Designing a minibinder against a DUF1488 domain-containing protein

The starting design was a 92-residue minibinder set against a DUF1488 domain-containing protein from Nitrosomonadales. All structures here were computed, and every binding outcome was derived from those models rather than measured.

Target: MNHHRVKRNEFRLGDGAAVSIEYWTDPKTVCVAAFGTDGHQISLAVYQASVDSADAFNPQIQEALIDSLANALEYDLINHPEIHVRKR

Starting design: MKKLPIEFDGLFPIFKELVELLIKKGIKFRLEAEIEDEDGNTYTITIELDDENNVVISLEDGSNVYEYEESVEDVTLEDLVEWFKELLKKLQ

Modelled complex:
Amino acid sequence: MNHHRVKRNEFRLGDGAAVSIEYWTDPKTVCVAAFGTDGHQISLAVYQASVDSADAFNPQIQEALIDSLANALEYDLINHPEIHVRKR
Amino acid sequence: MKKLPIEFDGLFPIFKELVELLIKKGIKFRLEAEIEDEDGNTYTITIELDDENNVVISLEDGSNVYEYEESVEDVTLEDLVEWFKELLKKLQ
Repeated sequence: MNHHRVKRNEFRLGDGAAVSIEYWTDPKTVCVAAFGTDGHQISLAVYQASVDSADAFNPQIQEALIDSLANALEYDLINHPEIHVRKR
Repeated sequence: MKKLPIEFDGLFPIFKELVELLIKKGIKFRLEAEIEDEDGNTYTITIELDDENNVVISLEDGSNVYEYEESVEDVTLEDLVEWFKELLKKLQ
């Protein structure tokens, strides 16, 4: 099944590579990963969070999950690219 | 030797802060980092608040599952950080 990915942020790695932090959601779940301009996942990790009820998955919680996971992944990609970025 | 080095400097403070928020709101949750090494091996680190109000931190490396578990009433943020660091050492 194709997930609808939404861009959250874009930046360049130290080697100049353009990276897009993107998220997608399912009922009660947020997933975050990083992608190159070719659309392939460039991050070795996927960060994800799910909650146990639709009431708990309100817009404020969704935004908090997205913001937290995206910031964490961006930080790790920038500061530790040798272990978080796929060799190209 | 372990294949995946331990460097999740962005993840530590964000997971701690997010977990604290969710626990205070009483929201049951599962936070997960799924990591693939260059050989295609998959590792999963999970923090969850389960149906019995226990905080469970786990690491799965394809063959093993390592866990720490404590009642949400007894766990502190410092404990969560230390458990997370201990689990990451299993990858070494």

The binder's first strand paired with the target's V46, Q48 and S50, with further backbone hydrogen bonds to target L44 and D52 at either end. Its first helix lay along the target's helical face, from I61 to H84, and its E36 and E38 formed salt bridges with target R86 and K87. Each design was made from, and compared with, the best so far, called the template.

1. E34R was predicted to bind more tightly. This strand position kept its backbone hydrogen bond to target V46. Binder E38 gained a hydrogen bond to the backbone of target K87, while both salt bridges disappeared and binder D9 stopped packing on target H80. These contacts do not readily explain the gain. The design became the template.

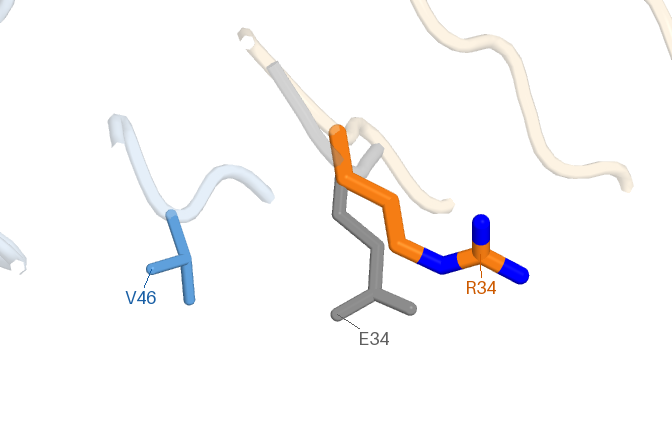
E34R beside target V46, with the old side chain in gray, the new one in orange and the target in blue. Here and below, any dashes link polar atoms that lie close in one sampled model; the text goes by what most predictions agree on, which may be fewer bonds.

2. I14F left computed binding about the same. In the first helix, isoleucine had rested on target S68, N71 and A72; the larger phenylalanine reached Y75 but left S68. One contact seems to have offset the other, and the template was kept.

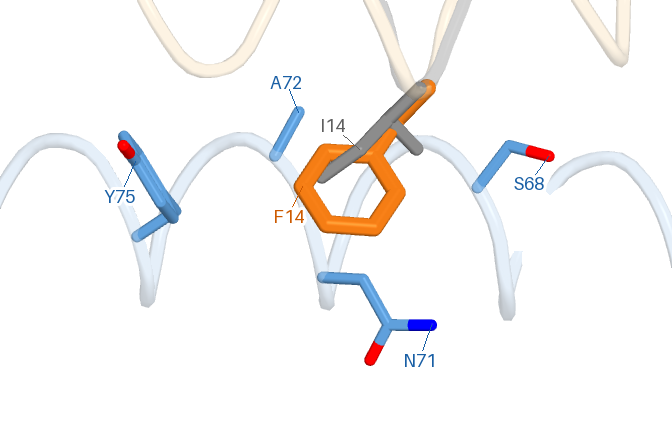
I14F with target S68, N71, A72 and Y75.

3. G10D was predicted to be very harmful. The glycine, early in the first helix, had made a backbone hydrogen bond to target D76. Aspartate bonded to target H80 instead, and binder D9 lost its own bond to that histidine. Binder F8 and L11 also left target H84 and Y47, respectively. A close backbone approach to an acidic residue probably leaves little room for another carboxylate. The change was dropped.

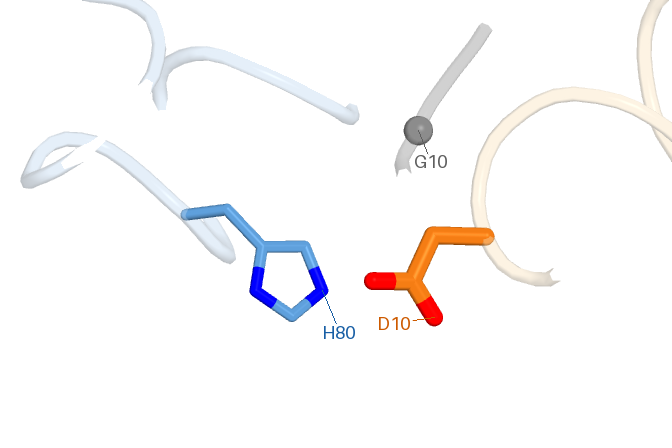
G10D near target H80, with the old binder superimposed on the new pose.

4. D9Y was predicted to be harmless. The aspartate's hydrogen bond to target H80 went, and tyrosine found no lasting partner. That bond appeared dispensable in this template, which stayed in place.

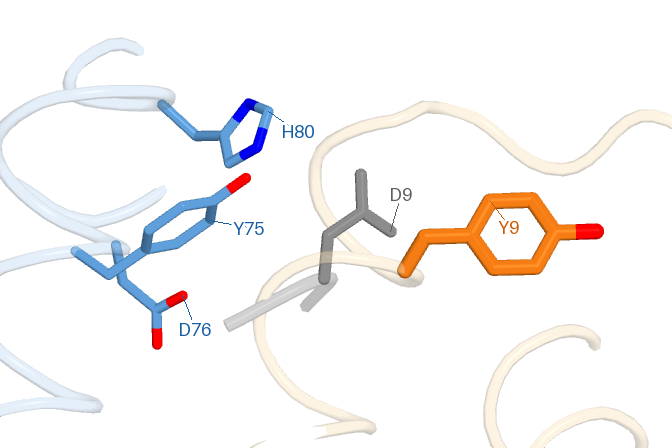
D9Y with target Y75, D76 and H80.

5. E7I/I14F came out far ahead in the prediction. At the start of the first helix, E7 had packed on target H80 and I83; I7 kept I83 and made a backbone hydrogen bond to target H84. Binder I6 now touched target H80 and I83, while F14 covered the same target residues as I14. Since I14F alone had made little difference, the gain probably required E7I, by itself or together with F14. Isoleucine plausibly suits the nonpolar target I83 better than a charged glutamate does. Both changes entered the template.

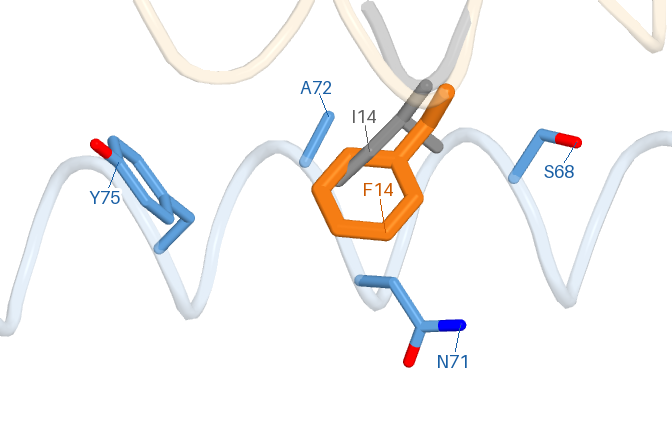
I14F with target S68, N71, A72 and Y75.

6. With E73K, computed binding hardly moved. Neither side chain at this binder loop position made steady contact with the target, which probably explains why reversing the charge mattered so little. It was not retained.

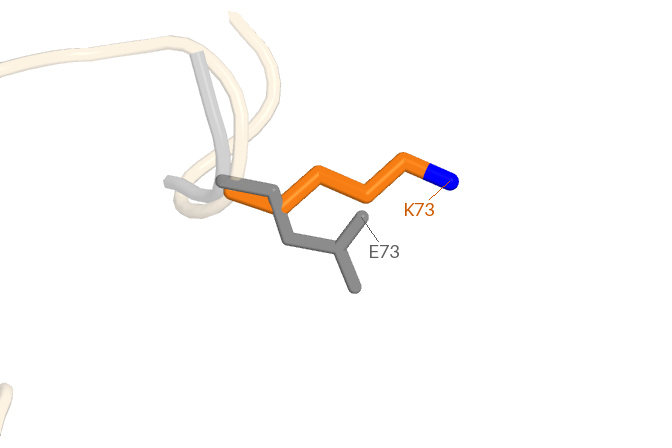
E73K, with no target residue close enough to be drawn.

7. F29T/R30W was predicted to bind much more weakly. In the first strand, F29 had only grazed target S50 and V51, whereas T29 hydrogen-bonded to the S50 backbone. W30 preserved the strand pairing and added packing on target S50, V51 and D52. Farther away, binder I6 lost target H80 and I83. Removing a large hydrophobic residue may have unsettled the binder despite the added contacts, although the tryptophan could also have been responsible. Both were discarded.

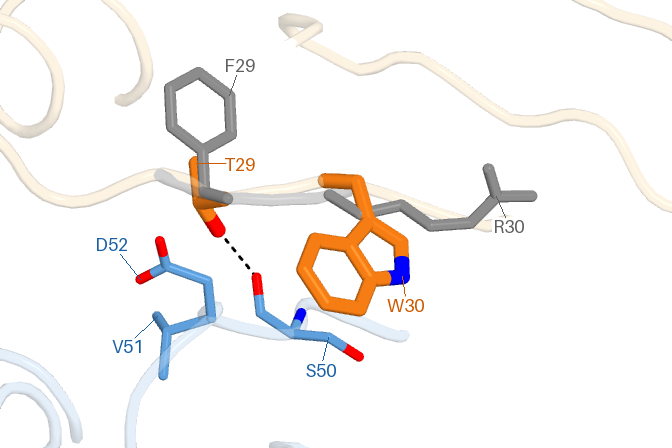
F29T and R30W with target S50, V51 and D52.

8. F8L/E32A lowered computed binding. In the first helix, F8 had packed on target Y47, a contact leucine did not maintain. On the strand, A32 kept the backbone bond to target Q48 but no longer packed against it. Binder D9 also lost its backbone bond to target D76. Losing the aromatic pairing was a plausible cause, but neither change was tested alone. The template stood.

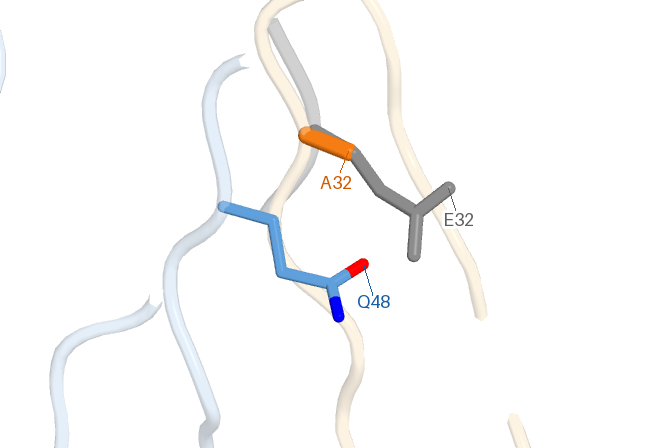
E32A beside target Q48.

9. D61A/L80M was predicted to bind about as well as the template. Binder positions 61, in a loop, and 80, in the second helix, had no steady hold on the target before or after. Neither change was kept.

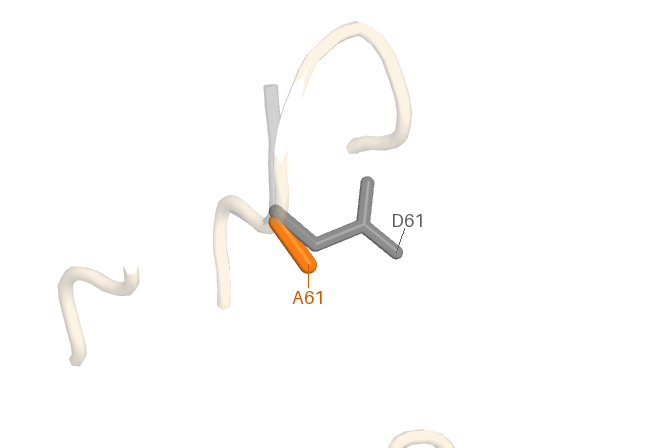
D61A, with no target residue near enough to show.

10. For F14W/R30E, the prediction was essentially unchanged. Tryptophan lay on target S68, N71 and A72, as phenylalanine had, so the larger ring found no new partner. Position 30 still bonded to target S50 through its backbone, an interaction available to either charge. The template remained.

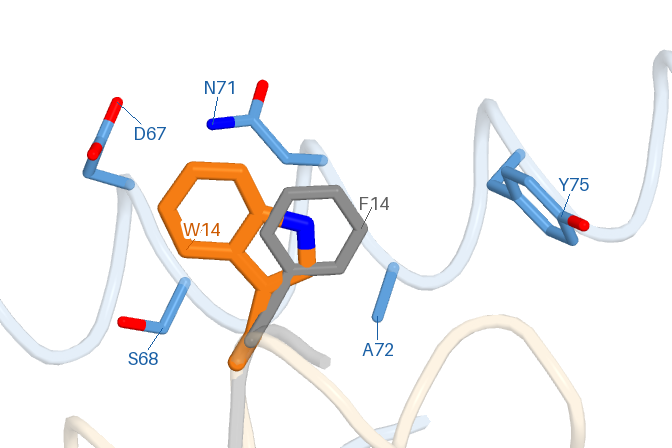
F14W with target D67, S68, N71, A72 and Y75.

11. I27Y/E32Q came out level in the prediction. In the loop before the first strand, tyrosine kept the isoleucine's contacts with target A56 and I61, but traded V51 for a hydrogen bond to target N58. Q32 retained the backbone bond to target Q48 without the packing, suggesting that this packing mattered little. The pair was set aside.

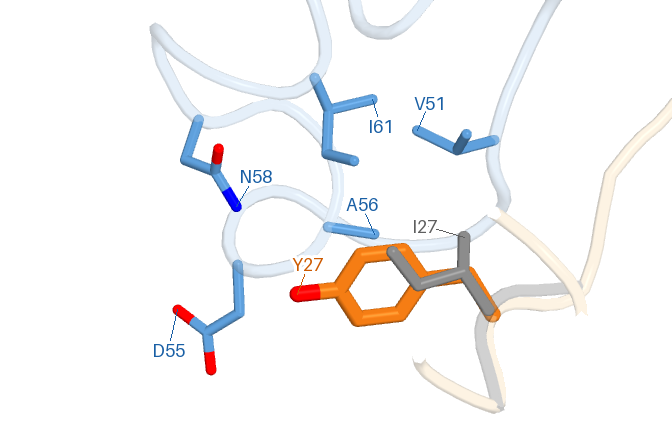
I27Y with target V51, D55, A56, N58 and I61.

12. Computed binding fell sharply with F29L/E36A. Like phenylalanine, L29 only brushed the target. At the strand's far end, A36 lost the backbone hydrogen bond to target L44, and neighboring binder I35 came away from target L44 and I83. Alanine favors strands only weakly, so this end may have frayed. However, this was also the second large loss to involve replacing F29, and the causes could not be separated. Neither change was carried forward.

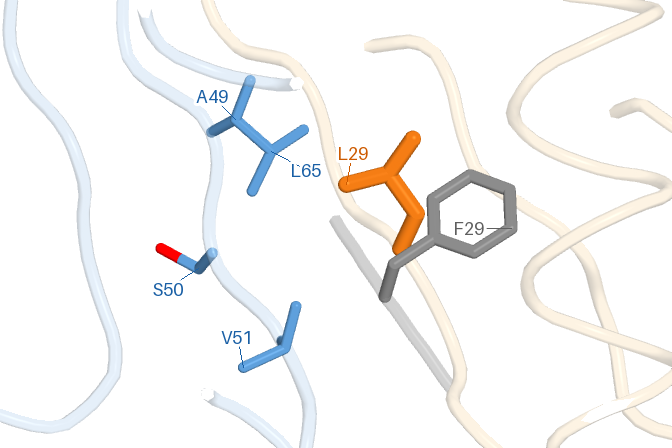
F29L with target A49, S50, V51 and L65.

13. L21F was predicted to be harmless. This residue in the first helix went from skimming target I61 and A64 to packing on both, while binder L22 lost target I61. The ring seems to have taken over its neighbor's role, and the template was kept.

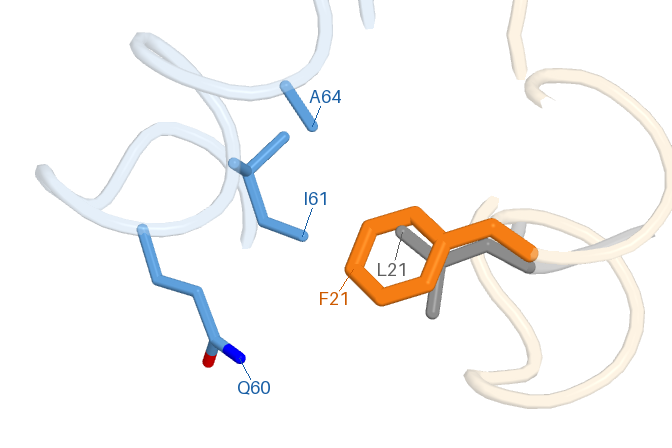
L21F with target Q60, I61 and A64.

14. F8Y/R30D was predicted to bind worse. Y8 still packed on target Y47, and D30 still paired with target S50, so the contacts offered no explanation. Aspartate's poor fit to strands or the cost of burying a hydroxyl might have contributed. Both changes were dropped.

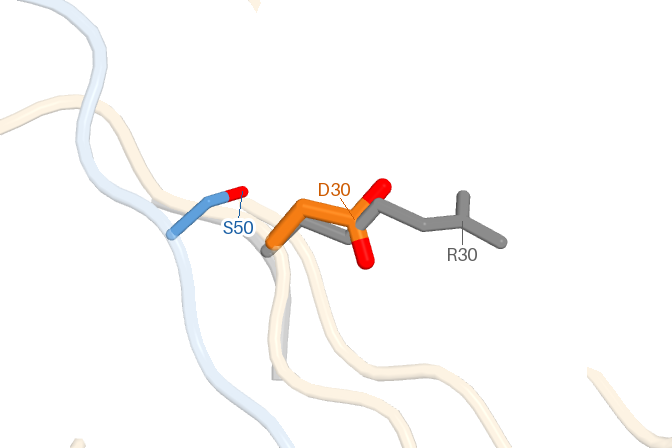
R30D beside target S50.

15. F15V was predicted to bind better. The phenylalanine, in the first helix, had made no steady target contact, but valine packed on target S68. Binder F14 shifted from target S68 to Y75, and binder L31 reached target L69, while contacts from binder K25 to target I61 and binder E32 to target Q48 lapsed. The smaller side chain may have let the helix and strand settle more snugly. This design became the template.

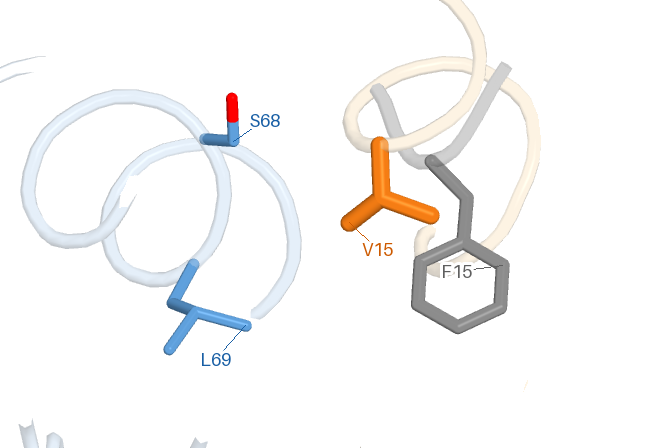
F15V with target S68 and L69.

16. D9E/G10D came out behind in the prediction. Binder D9 had bonded to target D76 and H80, whereas E9 held neither. D10 packed on target Y75 and hydrogen-bonded to H80 and H84, but gave up the glycine's backbone bond to target D76 and brought a like charge close to it. Binder I7 and F8 also lost target I83 and Y47, respectively. The result echoed G10D alone, although D9E may have contributed. The pair was discarded.

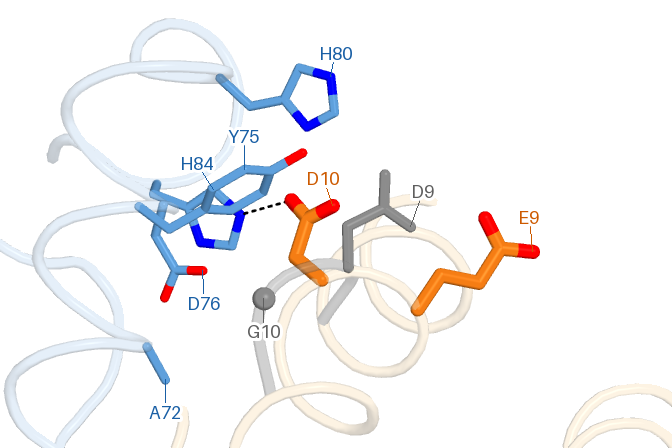
D9E and G10D with target A72, Y75, D76, H80 and H84.

17. E32I made little difference to computed binding. Isoleucine kept the backbone bond to target Q48 and restored packing against it, again suggesting that this side-chain contact counted for little. It was not adopted.

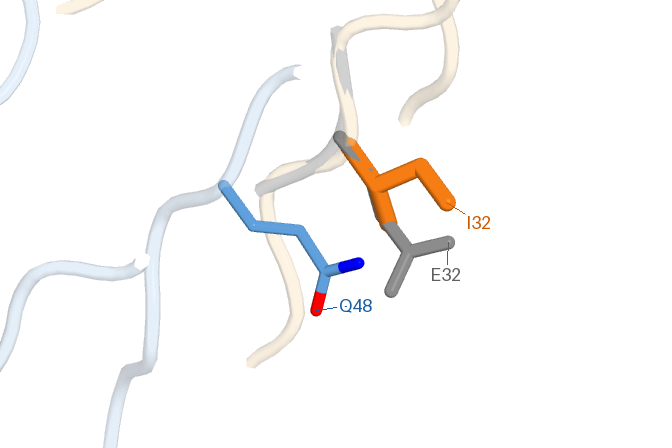
E32I beside target Q48.

The best design overall was design 15, carrying E7I/I14F/F15V/E34R. It was predicted to bind far more tightly than the starting design, and its interface was modelled with confidence.

Final design: MKKLPIIFDGLFPFVKELVELLIKKGIKFRLEARIEDEDGNTYTITIELDDENNVVISLEDGSNVYEYEESVEDVTLEDLVEWFKELLKKLQ

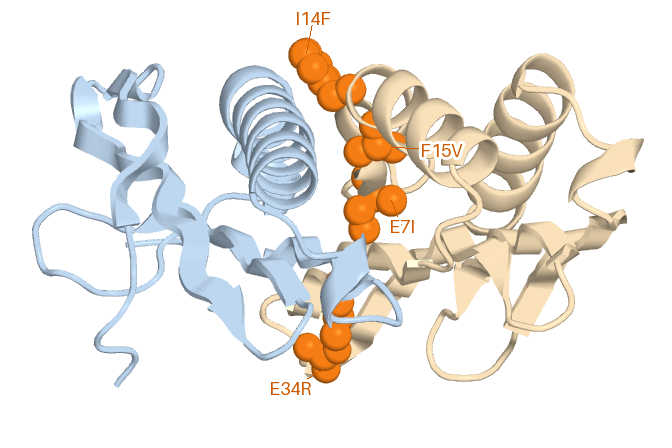
The final complex, with the target in pale blue, the binder in pale orange and side chains differing from the start as orange spheres.

For this target, the predictions favored a strand paired along target L44 to D52 through the backbones of binder residues 28, 30, 32, 34 and 36. Arginine was preferred to glutamate at binder position 34, while position 32 accepted glutamine or isoleucine. Binder L31, A33 and I35 supplied nonpolar packing beside this pairing, and I27 covered target V51, A56 and I61.

Along the binder's first helix, the predictions favored isoleucine at 7 against target I83, in combination with an aromatic residue at 14 over target N71 and A72. They also favored glycine at 10 beside target D76 and a small hydrophobic residue at 15 against target S68. The clearest thing to avoid was aspartate at binder position 10. Binder F8, F29 and E36 seemed worth preserving too, although the predicted losses on replacing them all came from paired changes.